Designing a minibinder for a TubC docking domain

How does a small helical protein grip a surface where greasy side chains lie among charged ones? That is the problem posed by this site on a bacterial TubC N-terminal docking domain-containing protein. Burying nonpolar surface favors association, but polar groups that lose their water need new partners.

The target sequence is: MDVEAVLDRLMEAGVSVWLDDEGKLRIDKGAPEEIKQLVREHRQELIDVRRAQDFMNRADIRIIRLPLGHLALAYPPRTDMDELRWAARVLKMDSMPLVINDEGLEWISPENWRRRQVARIFEEYRRERLRKAAAEAAEQSMPRRRRA

The starting binder, 83 residues long, is: MNFEDVLDELLGDLAEADPDQFEQFKQSLKTFIRISRQWVMMSRRPGDGDEEADYEEEMLDLAEEILEEIEEAFEEAQEEEEQ

Predicted starting complex, target first:
């Protein structure tokens, strides 16, 4: 079983796995024993997945959409390209084209960009969830033809 | 990981896709959602209080709901044209 299948099994089981401050792989205490065994068998692969994700976050690597709907990895000009190729292979993104982010991706700074997007999307998401909940409640409690 | 803009772009592409582009846009969105869920799962801090991870999971849940609605609408449109 490859690591992608292990990750799918973890998601299906609702089991969390993380690295602690010492870099040790941890798993939910209540996880089924068969899931714990899979994690132990793939311990180093799962550690590598987390490290690859950490690299991509620190290096501000982003997945972007190309015009024909394919995904690509966008990287800033001074990215360690050997590390990027390693991380992409670990995360099974190595089939995605690598695209340099110079000026066309509206890339300002990783932290400022992330903060701006999270704040904007968080408020928009909150409004969408409120609208959805209100619409569902209205459909269940309101007579269909009362306003017509 | 910054996935909100990509979700918006892919959902927009899918909602406006021509029939010959639909499958590619759908597969890209499904791939991105799967990668992003794995990312959130592996980055989530143990215990309560990871608001960013909670928000990100809710966004991915909403994107998947919208994807399912678009898939159904596309299938219904195709069946009507075949009749």

Every structure and binding effect here, however believable, is computed rather than measured. All mutations are in the binder, and each mutant is compared with the template, the best design so far.

What do Gln24Asn and Met41Phe do to the starting design? They are predicted to boost binding, and this mutant becomes the template. In the second helix, Asn24 trades packing on target His70 for a hydrogen bond to the target's Leu68 backbone. Phe41 keeps methionine's contacts with target Leu7, Leu10 and Met11 and adds Val15. A broad ring plausibly suits this greasy patch, though either mutation could be responsible.

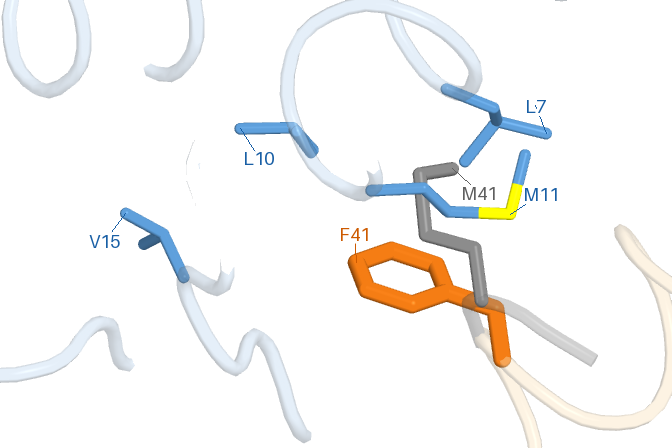
Met41Phe beside target Leu7, Leu10, Met11 and Val15, with the old side chain gray, the new one orange and target residues blue. Dashes in these pictures mark polar contacts in a single prediction; some don't hold up in repeat predictions, and the text doesn't count them.

What about Glu4Lys, Asp5Lys, Phe41Ile and Met42Leu? Computed binding goes down sharply, and no reliable pose emerges. Two first-helix acids, formerly against target Trp113, Trp107 and Ile108, reverse their charge. Branched chains replace both Phe41 and Met42, which lay on target Leu7, Leu46 and Val49. Shape may matter as well as greasiness, but the causes cannot be separated.

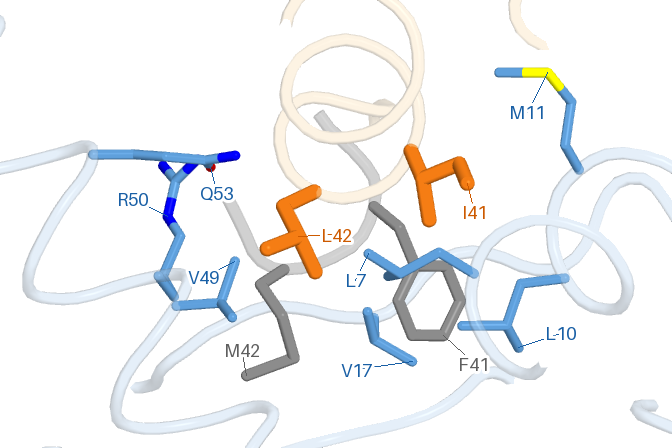
Met42Leu and Phe41Ile with target Leu7, Leu10, Met11, Val17, Val49, Arg50 and Gln53.

How do Val6Ile, Asp13Glu, Phe25Lys and Ile66Leu fare? The mutant is predicted to bind more weakly. Ile6 touches more of the target, Glu13 keeps the salt bridge to target Arg65, and Leu66 changes partners. Lys25, however, gives up the ring's packing on target Leu68 and Gly69, a loss that may outweigh the gains.

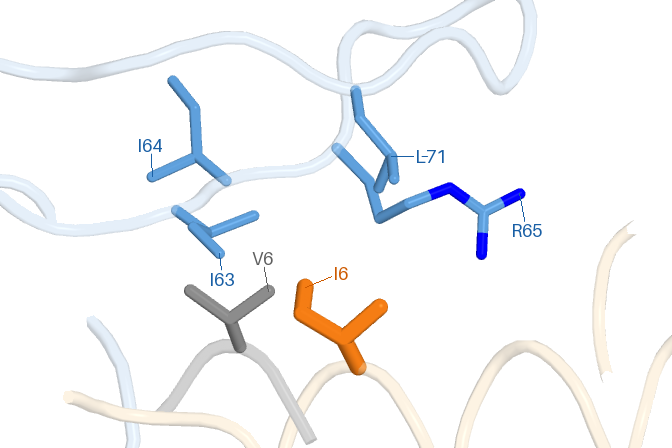
Val6Ile with target Ile63, Ile64, Arg65 and Leu71.

Next, what follows from Phe3Asn, Glu9Gln, Phe25Tyr and Gln38His? Computed binding goes up, and the template takes on all four. Where Gln38 touched only target Leu7, His38 also packs on the target's Glu4 and Met11 and hydrogen-bonds to its Asp8. A polar ring seems suited to this border between grease and charge. The other three positions keep their contacts or, for Asn3, still have none.

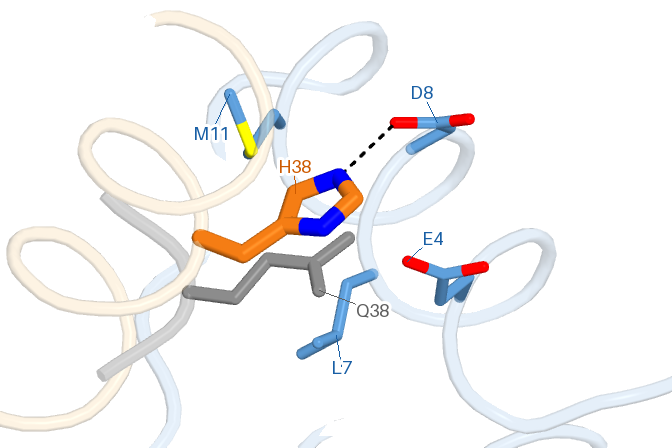
Gln38His with target Glu4, Leu7, Asp8 and Met11.

What is the effect of Asp13Gly, Ser28Pro and Phe41Ser? They are predicted to diminish binding greatly, leaving the pose uncertain. Asp13 supplied the salt bridge to target Arg65, Ser28 bonded to the target's Gly69 backbone, and Phe41 covered the greasy patch. The replacements are ill-equipped for those jobs, and glycine and proline also tend to destabilize helices.

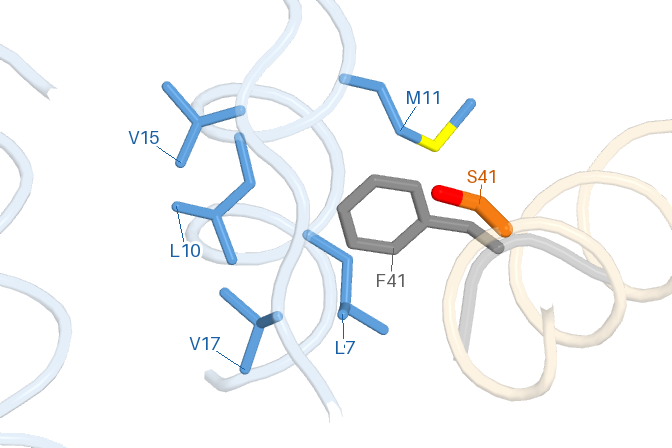
Phe41Ser, laid onto the earlier pose, with target Leu7, Leu10, Met11, Val15 and Val17.

Where do Asn24Ile and His38Asn lead? Predicted binding is weaker. Ile24 packs on target Gly69 and His70, but its side chain cannot hydrogen-bond to the target's Leu68 backbone. Asn38 keeps only target Leu7, losing the bond to Asp8. Both losses suggest that well-placed polar groups count here.

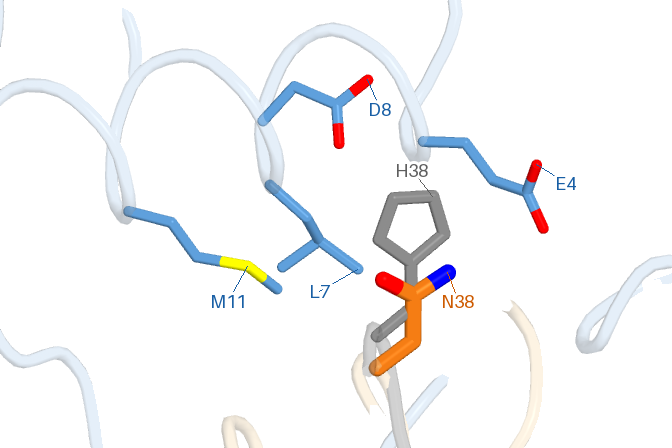
His38Asn with target Glu4, Leu7, Asp8 and Met11.

Do Asp5Asn, Leu7Phe and Ile70Phe change anything? Computed binding goes down. Binder Leu7 packed on target Phe122, while Asp5 and Ile70 grazed target Trp107 and Tyr125. None of the replacements holds a steady contact, so larger rings do not automatically bury more target surface.

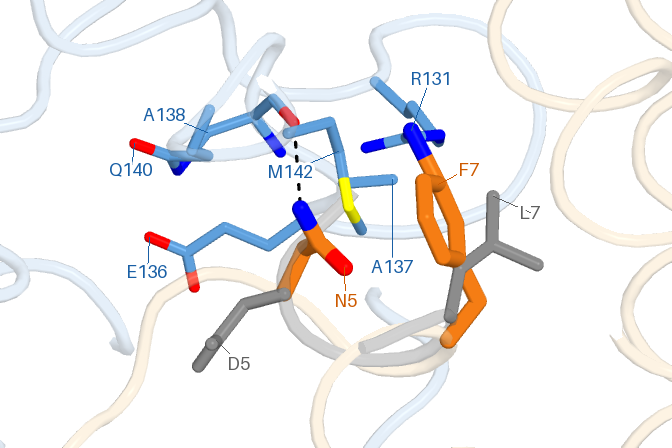
Asp5Asn and Leu7Phe, with the old binder laid onto the new pose, shown with target Arg131, Glu136, Ala137, Ala138, Gln140 and Met142.

What happens with Gln21His, Phe32Leu and Ser43Asp? This mutant is predicted to bind more tightly and becomes the template. His21, in a loop, packs on target Leu68, which glutamine only brushed. Leu32 keeps phenylalanine's contact with target Ile63. Asp43 turns serine's faint contact into a salt bridge with target Arg50. Better packing and charge pairing may both contribute.

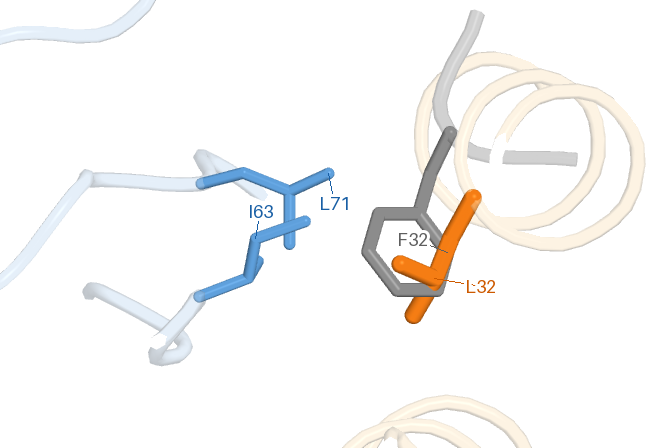
Phe32Leu with target Ile63 and Leu71.

And Asp18Phe with Leu32Ile? Computed binding goes down steeply, with no trustworthy pose. Asp18 had no steady target contact, while Leu32 rested on target Ile63. Isoleucine branches closer to the backbone than leucine or phenylalanine and may fit poorly, but a greasy ring in the loop could equally be the cause.

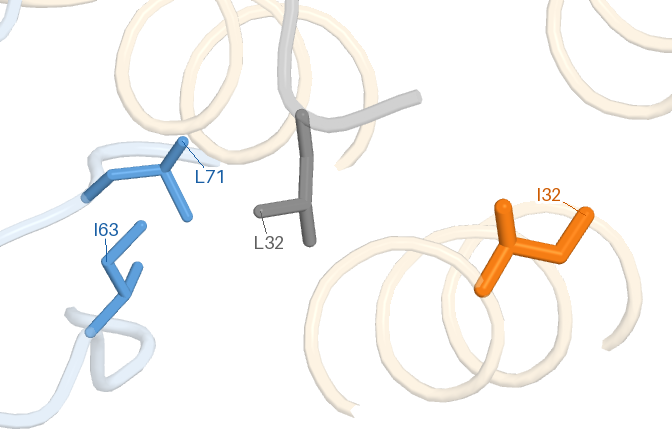
Leu32Ile, laid onto the earlier pose, with target Ile63 and Leu71.

How does the template respond to Leu10Met, Arg34Pro, Met42Asn and Arg45Lys? The set is predicted to diminish binding. Pro34 loses the salt bridges to target Glu4 and Asp8. Asn42 bonds to target Gln53 but abandons the target's nonpolar Leu7, Leu46 and Val49. Met10 moves from target Arg65 to Gly69 and Leu71. Lys45 no longer sits by the like charge of target Arg50, a relief that apparently cannot offset the rest.

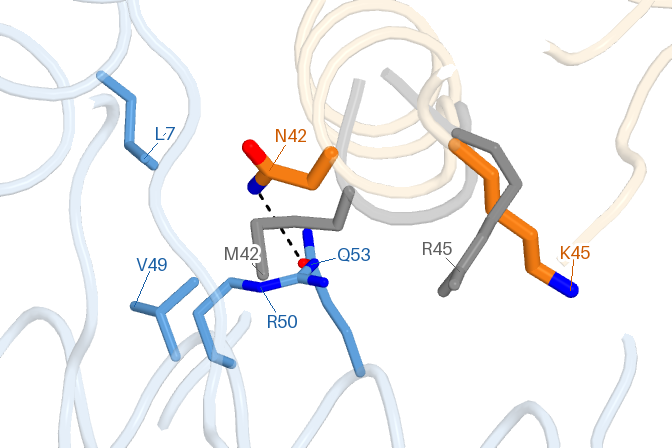
Met42Asn and Arg45Lys, with the old binder laid onto the new pose, beside target Leu7, Val49, Arg50 and Gln53.

What comes of Lys30Glu and Trp39Asn? The mutant is predicted to bind far more weakly. Position 30 has no steady target contact either way. Trp39 spanned target Gln53, Met56, Leu91 and Met93, whereas Asn39 reaches only Gln53. Its new hydrogen bond there seems a poor exchange for so much nonpolar packing.

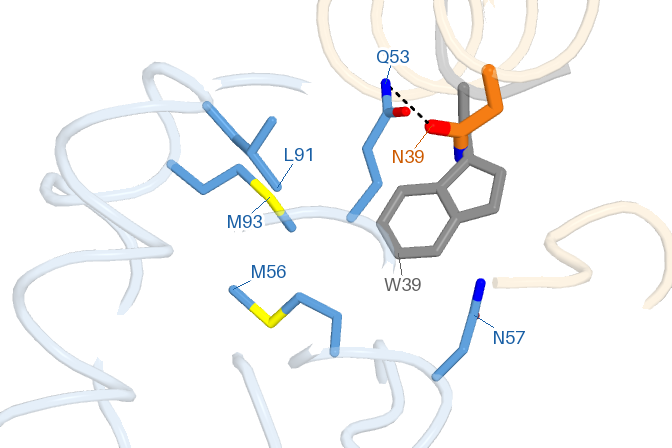
Trp39Asn with target Gln53, Met56, Asn57, Leu91 and Met93.

What if Trp39Asn is paired with Leu67Lys instead? Again computed binding goes down a long way. Asn39 bonds only to target Gln53, and position 67 stays off the interface. Two large losses sharing one mutation point toward the tryptophan, although it is never changed alone.

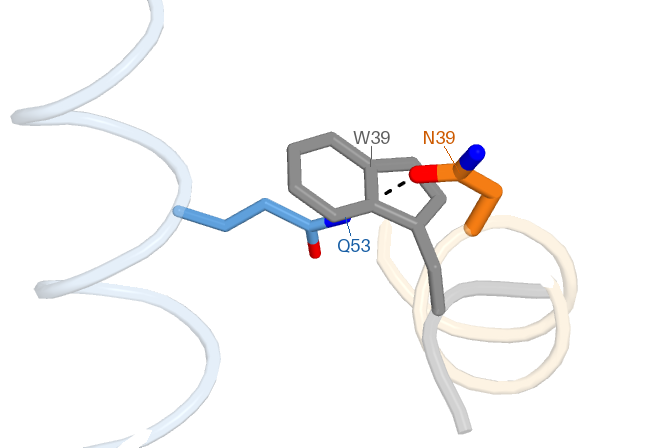
Trp39Asn, with the old binder laid onto the new pose, beside target Gln53.

What do His21Gln and Tyr25Phe bring? They are predicted to diminish binding. Both restore starting residues. Gln21 lets go of target Leu68, and Phe25 keeps its packing but loses the hydrogen bond that Tyr25 makes to the target's Leu68 backbone in this template. This target loop seems to favor rings that also carry polar groups.

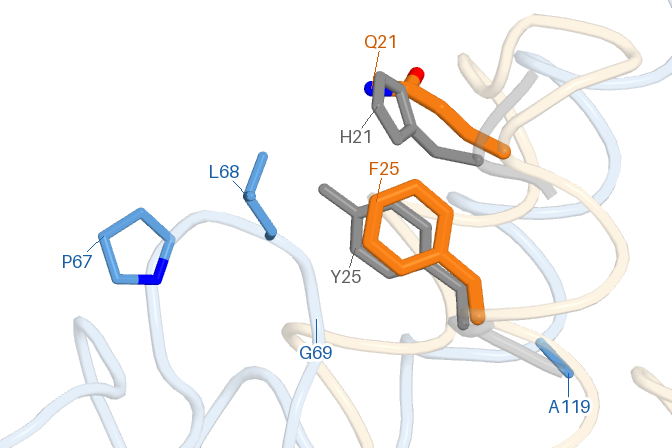
Tyr25Phe and His21Gln with target Pro67, Leu68, Gly69 and Ala119.

How about Leu10Ala, Pro46Leu and Gln78Asn? Predicted binding is much weaker. Ala10 hardly reaches target Arg65, whose long side chain gave leucine a packing surface. Leu46 still touches target Trp18, as proline did, and position 78 makes no steady contact. Lost packing or a loosened binder loop could explain the drop.

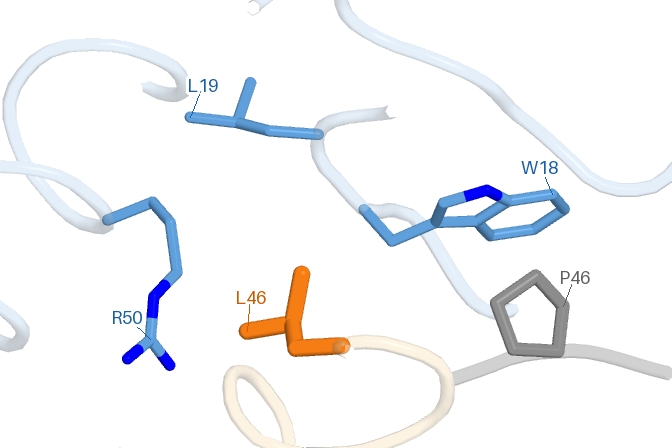
Pro46Leu, with the old binder laid onto the new pose, shown with target Trp18, Leu19 and Arg50.

Where do Leu10Val, Ala15Gly and Glu76Asp leave things? Computed binding goes down heavily. Val10 loses target Arg65, as methionine did, suggesting that leucine's particular shape fits there. Positions 15 and 76 have no steady target contact, but all three replacements are poorer helix formers and may weaken the fold.

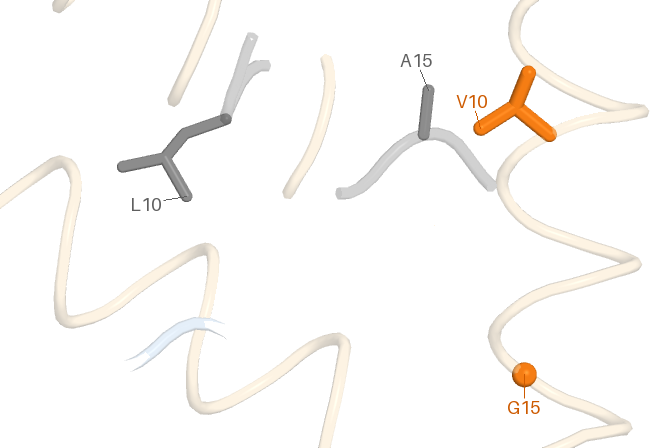
Leu10Val and Ala15Gly, with the old binder laid onto the new pose and no target residue near enough to draw.

What results from Ala15Lys, Glu16Arg, Arg45Gln and Glu76Asp? The mutant is predicted to bind much more weakly. Yet Lys15 gains packing on target Tyr125 and a salt bridge to Glu128, Gln45 removes a like charge near target Arg50, and the other two stay off the interface. These contacts do not explain the result, though the shifted pose does separate Trp39 from target Met93.

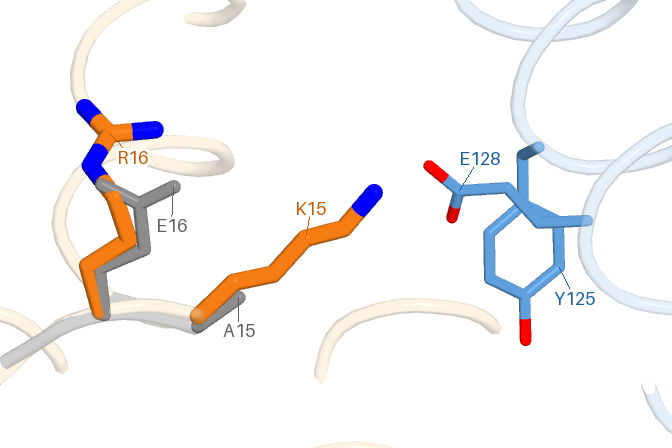
Ala15Lys and Glu16Arg, with the old binder laid onto the new pose, beside target Tyr125 and Glu128.

What do Met1Leu, Gln9Ala, Tyr25Met and Glu81Ala do? They are predicted to diminish binding substantially. Leu1 loses methionine's hold on target Asn57, Arg62 and Ile63. Ala9 cannot keep the hydrogen bond to target Arg65, and Met25 retains only packing on target Leu68. Position 81 is off the interface. Several modest losses probably add up.

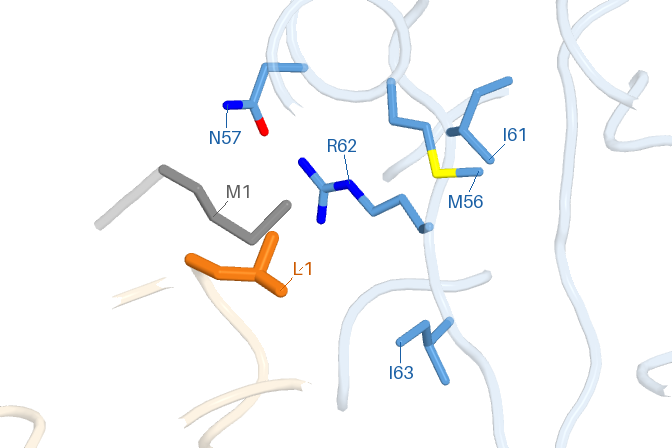
Met1Leu with target Met56, Asn57, Ile61, Arg62 and Ile63.

How do His21Leu and Phe41Tyr compare with the template? Computed binding goes down sharply. Leu21 still packs on target Leu68. Tyr41 stays on the greasy patch, reaches target Val17 and bonds to the target's Val15 backbone. Accommodating the hydroxyl may displace the binder, since Met1 loses contacts and Gln9 its hydrogen bond, but the position 21 mutation is not ruled out.

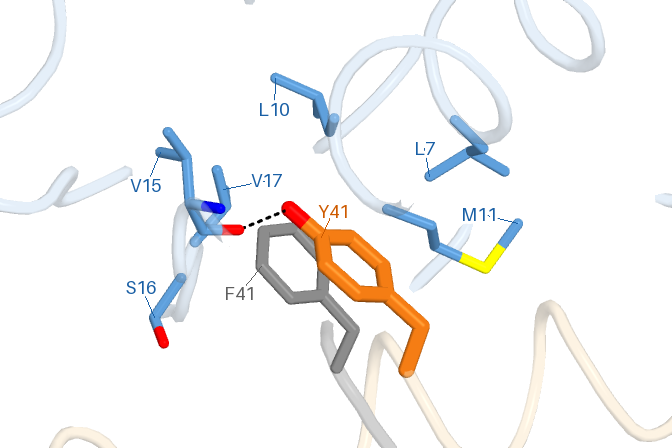
Phe41Tyr with target Leu7, Leu10, Met11, Val15, Ser16 and Val17.

The best design overall is therefore the template carrying Phe3Asn, Glu9Gln, Gln21His, Gln24Asn, Phe25Tyr, Phe32Leu, Gln38His, Met41Phe and Ser43Asp. It is predicted to bind far more tightly than the start, with a confidently modelled interface.

Its sequence is: MNNEDVLDQLLGDLAEADPDHFENYKQSLKTLIRISRHWVFMDRRPGDGDEEADYEEEMLDLAEEILEEIEEAFEEAQEEEEQ

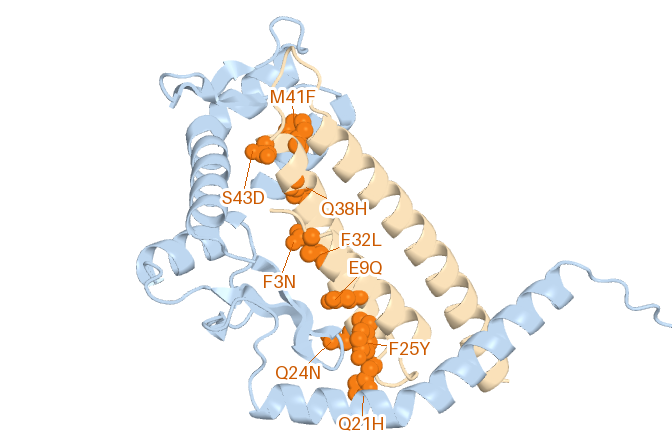
The final complex, with the target pale blue, the binder pale orange and side chains that differ from the start as orange spheres.

So what does this target want? Mutations always came in groups, so single positions are judged by inference. The predictions favor a nonpolar core on the binder's second helix: Trp39 against target Met56, Leu91 and Met93, Phe41 against target Leu7, Leu10, Met11 and Val15, and Met42 against target Leu46 and Val49. Binder Leu32 and Met1 add packing on target Ile63.

Around that core they favor matched polar groups: His38 and Arg34 for the target's acidic first helix, Asp43 for target Arg50, and Gln9 and Asp13, alongside Leu10, for target Arg65. At the target's Leu68 and Gly69, they favor packing from His21 and Tyr25 and hydrogen bonds to the backbone from Asn24, Tyr25 and Ser28.

They disfavor small polar residues in the core, new glycines or prolines in helices, and the assumption that similar side chains are interchangeable at binder positions 10, 32 and 41. An added hydrogen bond or salt bridge is not expected to tighten binding if it comes at the cost of established packing.